# Mutating a minibinder against a Corynebacterium isomerase-domain protein

The target was a mycothiol-dependent maleylpyruvate isomerase metal-binding domain-containing protein from Corynebacterium, possibly represented here by a single domain.

Target sequence: MALPSSVPDRFREVAAGFTAQAADISPQGWDARTPCVEWKARDLVGHLISWFTPALEDVGIAVDLTADKYSDPAQAWQQFSAIVQAALEDATASEALVARGPIPGQSLARNATGFFIPDVFMHTWDLARSQGRDVELDADFAEKNLSALQSLGERLQAGGGFGPPVEAPADATPTVRLMAYVGRDPAFGLD

Starting binder sequence: GVEELNKLVALLLWNFAKKNGIPLKYYIKYVKMFEKKIEESGGKDPMKIYNDLHKFQKEWEERN

The predicted pose of the binder on its target:
């Protein structure tokens, strides 16, 4: 089943996938290494919260978490994702322009669609693999993201914007093909 | 087009900033610099923009 086309519905499903991977992580599990070099599992949560918070603030939404993202990342994520969900459902906030996002001068919704939602999607895989779990992300969305990156082809390689692609196994799923293309080790976290 | 090229350059520069720990205020300055370059080109020479981005990244790495 493909992800929903509306921004709030798409975020709801993508965020639920990340939340599901976060729900059963032990305190020690939050210190596990991830496929992102130098990041522990808790740093995935910290990263997502930290970089999207300024965009929310620009549209008048305060990010006041009661859970600490360092000591309680699962609850901090749950609280943060609820704030993002509400913002994307609010027609005024979602269409307001942000200065502090990856595409400055465009709406909260466009910054979410272009950057935050894909980031949560891919970091769901990173979180799962940090815990030794073999998750399969939405195949259609993974294929669309991979196709968009591949359309840059030789320009990406010359520019060096991503790390070098890793070769995916011949029988790789769309998820693994995407994650290998963005430089992750396809075997990370699996024995 | 201009809009599509802006999104692709922003993606590349955003991942560069993540990799190098570049603070948000500097990321915004850099992405706006490339938005101006893309607008001036009318979105018609993406290879030139891409080469400029690569050169900028290499120069940044040499200074930092």
């Amino acid at each position: 089943m493909a992800l929903p086309s509306s921004v709030p519905d798409r975020f709801r499903e993508v965020a639920a996938g990340f939340t599901a991977q976060a729900a059963d992580i032990s305190p020690q599990g939050w210190d596990a290494r991830t496929p992102c070099v130098e990041w522990k599992a808790r740093d995935l949560v910290g990263h997502l919260i930290s970089w999207f918070t300024p965009a929310l603030e620009d549209v008048g939404i305060a990010v006041d978490l009661t859970a600490d993202k360092y000591s309680d990342p699962a609850q901090a994520w749950q609280q943060f994702s609820a704030i993002v969900q509400a913002a994307l459902e609010d027609a005024t906030a979602s269409e307001a322009l942000v200065a502090r996002g990856p595409i400055p001068g465009q709406s909260l919704a466009r910054n979410a669609t272009g950057f935050f939602i894909p980031d949560v999607f891919m970091h769901t895989w990173d979180l799962a693999r940090s815990q030794g779990r073999d998750v399969e992300l939405d195949a259609d969305f993974a294929e669309k993201n991979l196709s968009a990156l591949q359309s840059l082809g030789e320009r990406l390689q010359a520019g060096g914007g991503f790390g070098p692609p890793v070769e995916a196994p011949a029988d790789a799923t769309p998820t693994v093909r995407l994650m290998a293309y963005v430089g992750r080790d396809p075997a990370f976290g699996l024995d | 087009g201009v809009e599509e090229l802006n999104k692709l350059v922003a993606l590349l520069l955003w991942n560069f900033a993540k990799k190098n720990g570049i603070p948000l205020k500097y990321y915004i300055k850099y992405v706006k610099m490339f938005e101006k370059k893309i607008e001036e080109s009318g979105g018609k020479d993406p290879m030139k923009i891409y080469n400029d981005l690569h050169k900028f990244q290499k120069e940044w790495e040499e200074r930092n």

## The site

The binder had 64 residues in three helices. Helix 1 lay across a largely hydrophobic target surface that included W51, F115, L152 and F162, with the charged R110 and D119 also within reach. Helix 2 ran beside the target loop carrying R100, P102 and P104, where binder Y27 formed a hydrogen bond to the backbone of P102. Helix 3 faced target R155, L156 and G159.

All structures and outcomes described here were computed, and none was measured in an experiment. Each round made one mutation in the current lead, meaning the best design so far, and compared the variant with it.

## Round 1: K18S

In the starting design, K18 on binder helix 1 rested against target W39 and H47 and formed a salt bridge with D119. It was replaced by serine.

The variant ranked far lower than the start and could not be placed reliably on the target, so its contacts were unknown. Lysine offers a hydrocarbon stem for packing and a positive tip for pairing with an acid. Serine has neither the reach nor the charge, which may explain the drop.

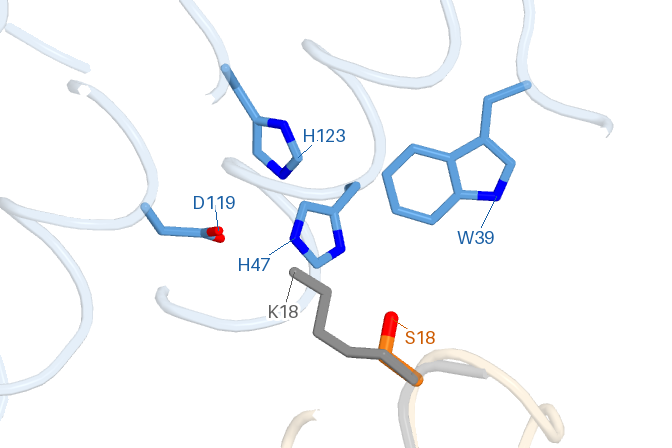
K18S laid onto the earlier design's pose, with the old side chain in gray, the new one in orange, and target W39, H47, D119 and H123 in blue. Each close-up shows one of several predicted models, with close polar atoms joined by dashes; the text follows the consensus of the predictions, so the two can differ.

## Round 2: A10S

Binder A10, also on helix 1, set its methyl group against the ring of target F115. Serine added a hydroxyl to that methyl.

This design underperformed the start in silico by a wide margin, and no dependable model of the complex emerged. A hydroxyl pressed against a nonpolar surface gives up hydrogen bonds to water, and it probably found no substitute here.

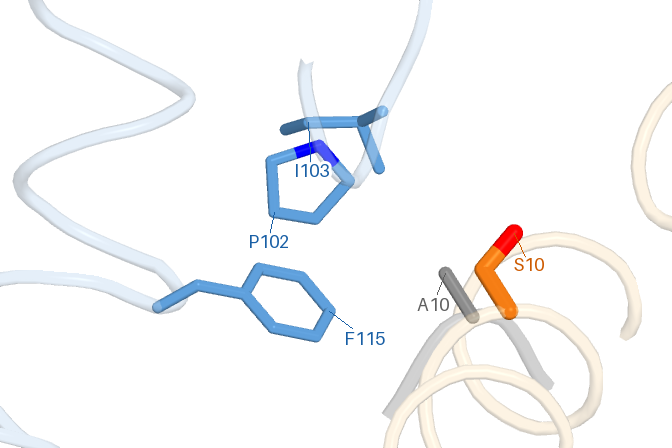
A10S beside target P102, I103 and F115.

## Round 3: K32N

On binder helix 2, K32 lay against P104 in the target loop. The mutation exchanged it for the shorter, uncharged asparagine.

The result ranked far below the start, with its position on the target left uncertain. Asparagine may have been a poor stand-in for lysine's stem against the proline ring. It is also less favorable in a helix, so the binder's own fold could have suffered.

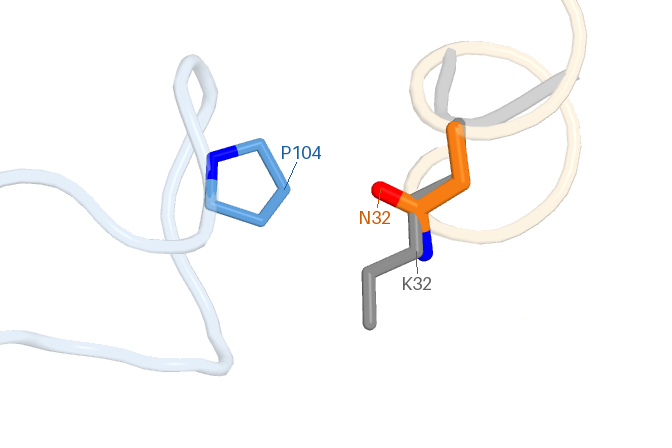
K32N superimposed on the earlier design's pose, near target P104.

## Round 4: M47E

M47 on binder helix 3 leaned on target R155. Glutamate put a negative charge on a side chain of similar length.

The variant outperformed the start in silico and became the current lead. E47 formed a salt bridge with R155, the likely source of the gain, since methionine could touch the arginine but could not complement its charge. Other contacts moved too. Binder L12 picked up target R155, binder K19 reached G160, and binder L24 reached R100. Meanwhile L12 left target F162, and binder Y50 left L156. Subsequent variants all carried M47E.

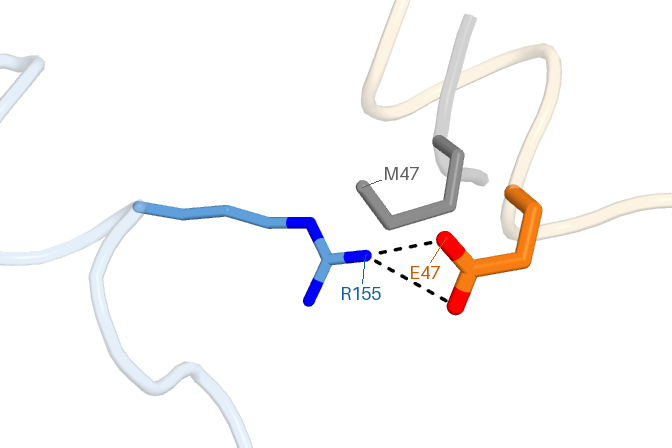
M47E and target R155.

## Round 5: L12K

In the current lead, L12 on helix 1 nestled among target L152, R155 and L156. It was changed to lysine.

The ranking fell far lower, and the prediction did not settle on a bound arrangement. A positive charge would plausibly be unwelcome between leucines and next to an arginine, although the loss of leucine's branched shape could also have mattered.

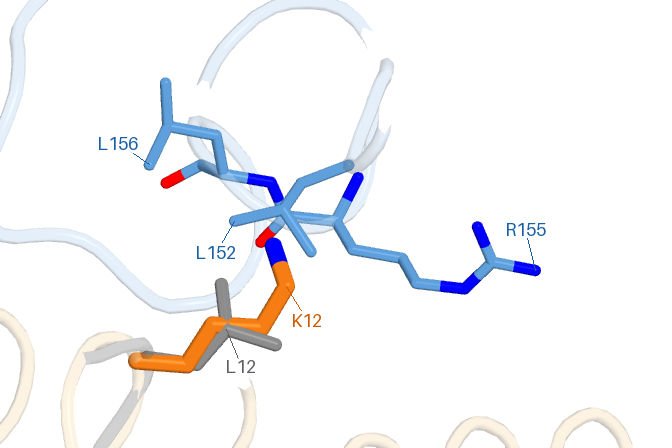
L12K laid onto the earlier design's pose, with target L152, R155 and L156.

## Round 6: K32V

Binder K32, still in contact with target P104, was next replaced by the small, hydrophobic valine.

In silico, this variant badly underperformed the current lead, and its contacts could not be read with confidence. Nonpolar character alone was evidently insufficient. Valine branches close to the backbone and, like asparagine, is both shorter than lysine and less suited to a helix. Either property might account for the two results.

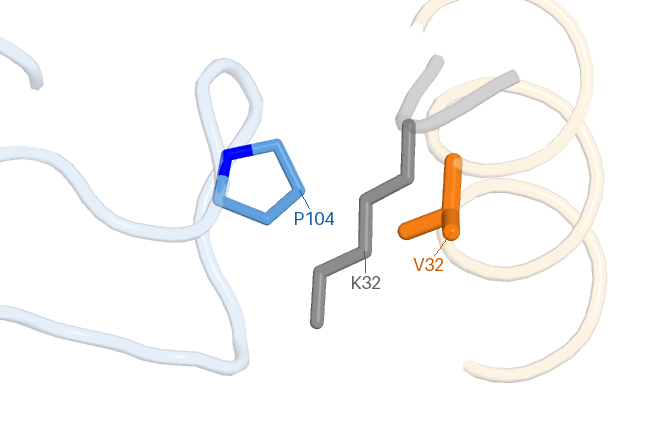
K32V next to target P104.

## Round 7: L12M

Methionine took the place of binder L12, the leucine touching target L152, R155 and L156. This kept the position hydrophobic and about the same size.

The design ranked far lower than the current lead and yielded no trustworthy placement. Charge therefore could not explain both losses at position 12. Methionine and lysine are both unbranched and flexible, which suggested that this patch preferred a side chain with a more defined shape.

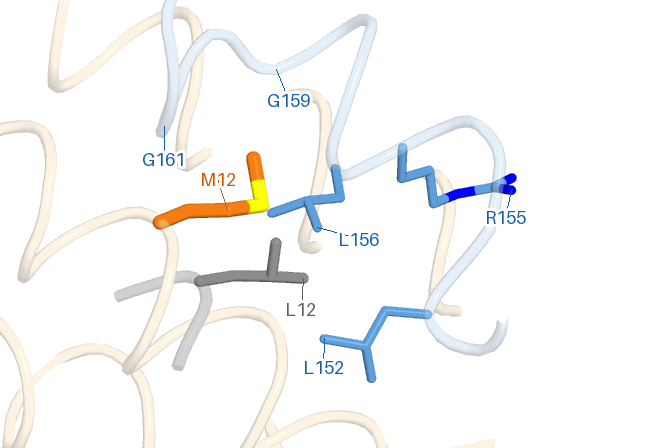
L12M among target L152, R155, L156, G159 and G161.

## Round 8: F16L

The ring of F16, on helix 1 of the current lead, lay over target G159. Leucine substituted a smaller, nonaromatic group.

F16L underperformed heavily in silico, leaving the geometry of the complex unresolved. Because glycine has no side chain, it exposes backbone that a flat ring can cover. Leucine may have covered it less well, or may have given less support to the binder's own helical bundle.

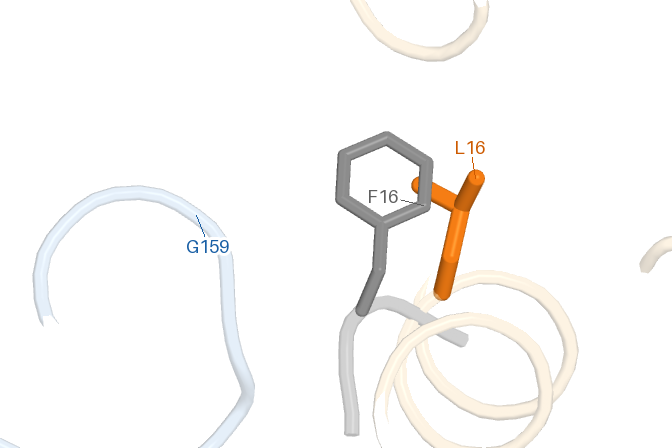
F16L near target G159.

## Round 9: K18T

Binder K18 was changed to threonine. In the current lead the lysine touched target H47, without the W39 and D119 contacts seen at the start.

Threonine ranked far lower, and no reliable bound structure was obtained. Loss of the salt bridge was an unlikely common cause for the serine and threonine results, since this lead lacked it. Lysine's length, its comfort in a helix or a looser attraction to target D119 would fit both.

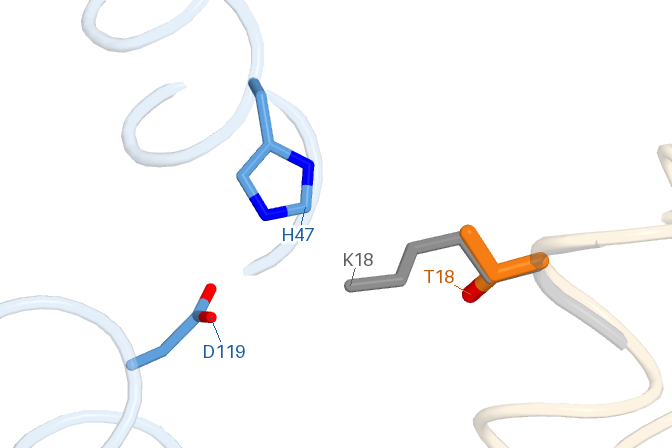
K18T overlaid on the earlier design's pose, with target H47 and D119.

## Round 10: L12Y

Binder L12 was replaced by tyrosine, bringing an aromatic ring to the position that met target L152, R155 and L156.

The two designs ranked about level, so the current lead kept its leucine. Y12 retained target L156 but traded L152 and R155 for G159 and G160. Binder Y50 and H54 gained contact with target L156, binder K18 regained W39, and binder K19 lost G160. These changes seemed to balance. Tolerance of leucine and tyrosine, but not lysine or methionine, was consistent with a need for bulk with limited flexibility.

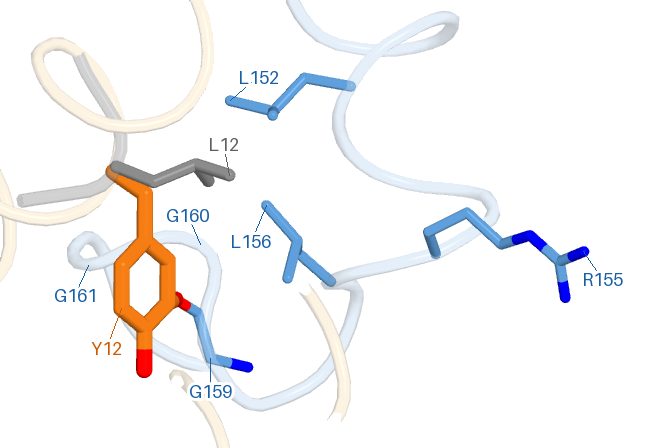
L12Y with target L152, R155, L156 and G159 through G161.

## Round 11: A10L

The small binder A10, which touched target F115, was enlarged to leucine.

This variant ranked lower than the current lead. L10 met target I103 in place of F115, and the salt bridge between binder E3 and target R110 disappeared. Binder L12 also lost target L152 and R155 while gaining G159. The added bulk probably disturbed the seating of helix 1. Together with A10S, this pointed to a position best kept both small and nonpolar.

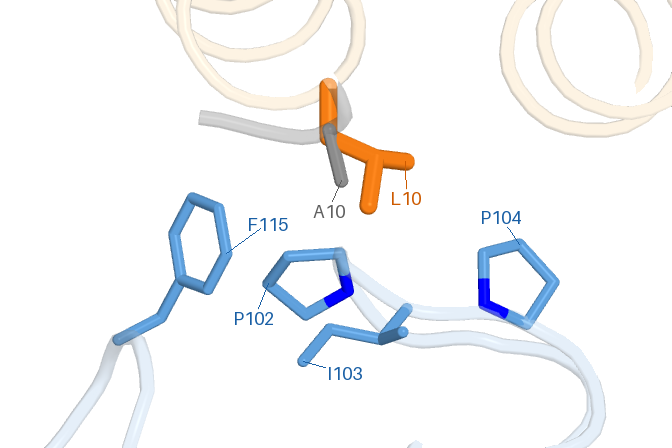
A10L alongside target P102, I103, P104 and F115.

## Round 12: K32A

Binder K32 was trimmed to alanine, removing most of the side chain that lay on target P104.

The alanine design underperformed the current lead in silico, though less severely than the valine design had. A32 made no consistent contact with the target. One reading of all three substitutions was that shortening the side chain cost the proline contact, while alanine, a good helix former, avoided a further penalty paid by asparagine and valine.

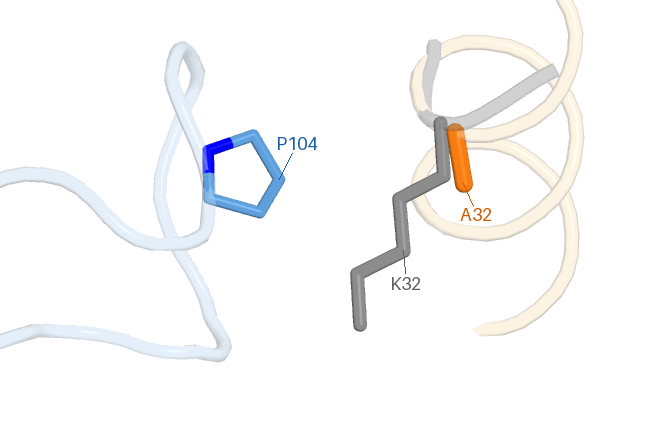
K32A and target P104.

## Round 13: N15I

N15 on binder helix 1 sat against target G161 and F162. Isoleucine replaced its polar amide with a branched hydrocarbon.

The mutant ranked far below the current lead. I15 kept F162 and touched target L149 in place of G161, and the binder shifted on the site. Binder E47 lost its salt bridge to target R155, binder L12 also lost R155, and binder K19 lost G160. Binder K7 ended up near the similarly charged target R110. Accommodating isoleucine apparently came at the expense of interactions across the interface.

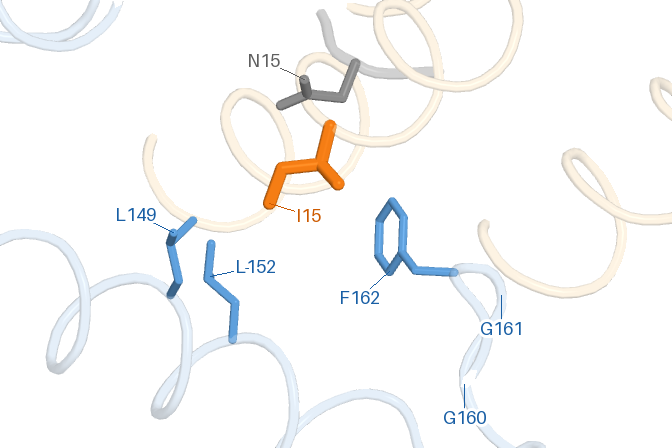
N15I with target L149, L152, G160, G161 and F162.

## Round 14: W14I

The large ring system of W14, on binder helix 1, spanned target W51, P102 and F115. It was mutated to isoleucine.

W14I fell far lower in the ranking, and where it would sit on the target was unclear. Isoleucine is hydrophobic, but it probably lacked the breadth to bridge these rings, which came from separate stretches of the target chain.

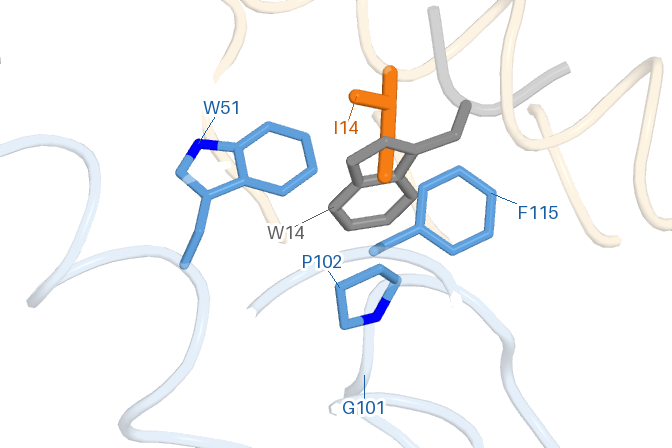
W14I amid target W51, G101, P102 and F115.

## Round 15: H54L

H54 on binder helix 3 had hydrogen-bonded to the backbone of target G159 at the start, but in the current lead it only grazed A158. Leucine was put in its place.

The current lead outperformed this variant in silico. L54 made only glancing contact with target A158 and G159, and binder K19 lost G160. These small differences did not clearly explain the result.

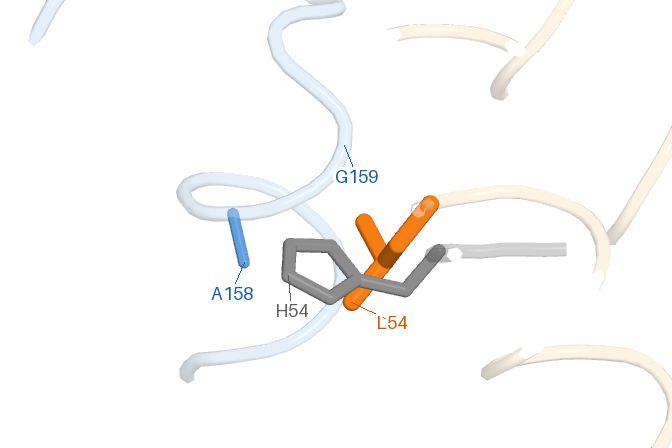
H54L near target A158 and G159.

## Round 16: V31F

V31 on binder helix 2 touched target P104. Phenylalanine replaced it with a larger, aromatic side chain.

The variant ranked far higher and took over as the current lead. F31 still lay against P104, and binder Y27 now touched that proline as well. Aromatic faces pair well with proline rings, so F31 and Y27 probably enclosed the loop more snugly. Removing valine from a helix may also have helped.

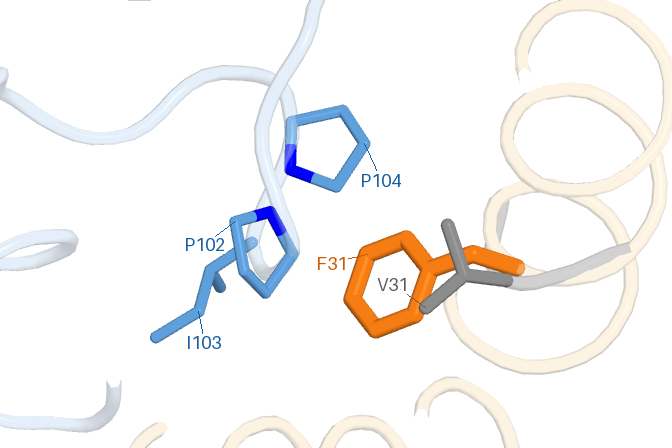
V31F beside target P102, I103 and P104.

## The final design: M47E+V31F

The best design overall carried M47E+V31F. It ranked far higher than the start, and its interface was predicted with confidence.

Final binder sequence: GVEELNKLVALLLWNFAKKNGIPLKYYIKYFKMFEKKIEESGGKDPEKIYNDLHKFQKEWEERN

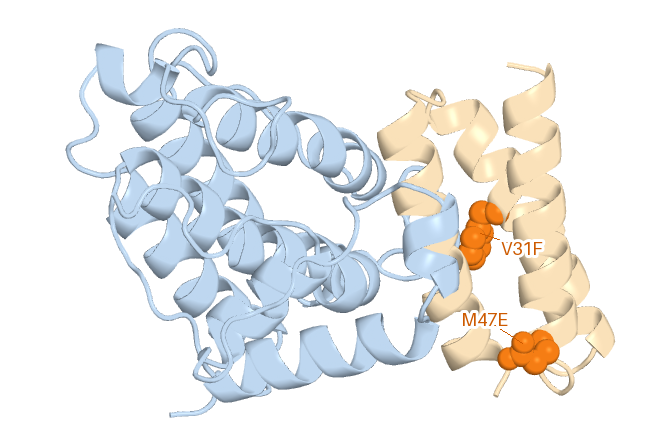
The whole final complex, with the target in pale blue, the binder in pale orange, and the mutated side chains E47 and F31 as orange spheres.

## What this target wants from a binder

The predictions favored a closely fitted, mostly hydrophobic helix 1. Its broad W14 spanned target W51, P102 and F115, its small A10 sat on F115, and its L8, L11 and L12 gathered around target L152. Position 12 accepted tyrosine as well as leucine. Binder N15, F16 and K19 met the target's glycine-rich stretch from G159 to F162.

On helix 2, the models favored aromatic rings at positions 27 and 31 against the target's proline loop, with L24 and I28 alongside target R100. They also paired binder acids with target arginines, E47 with R155 and E3 with R110, although E3 was never itself mutated.

The predictions disfavored a hydroxyl or extra bulk at binder position 10, flexible unbranched chains at 12, smaller aliphatic replacements for W14 or F16, isoleucine at 15 and leucine at 54. Short replacements for binder K18 and K32 also ranked lower, even though neither lysine kept a steady target contact in the final model, so a missing contact alone would be a poor reason to replace them.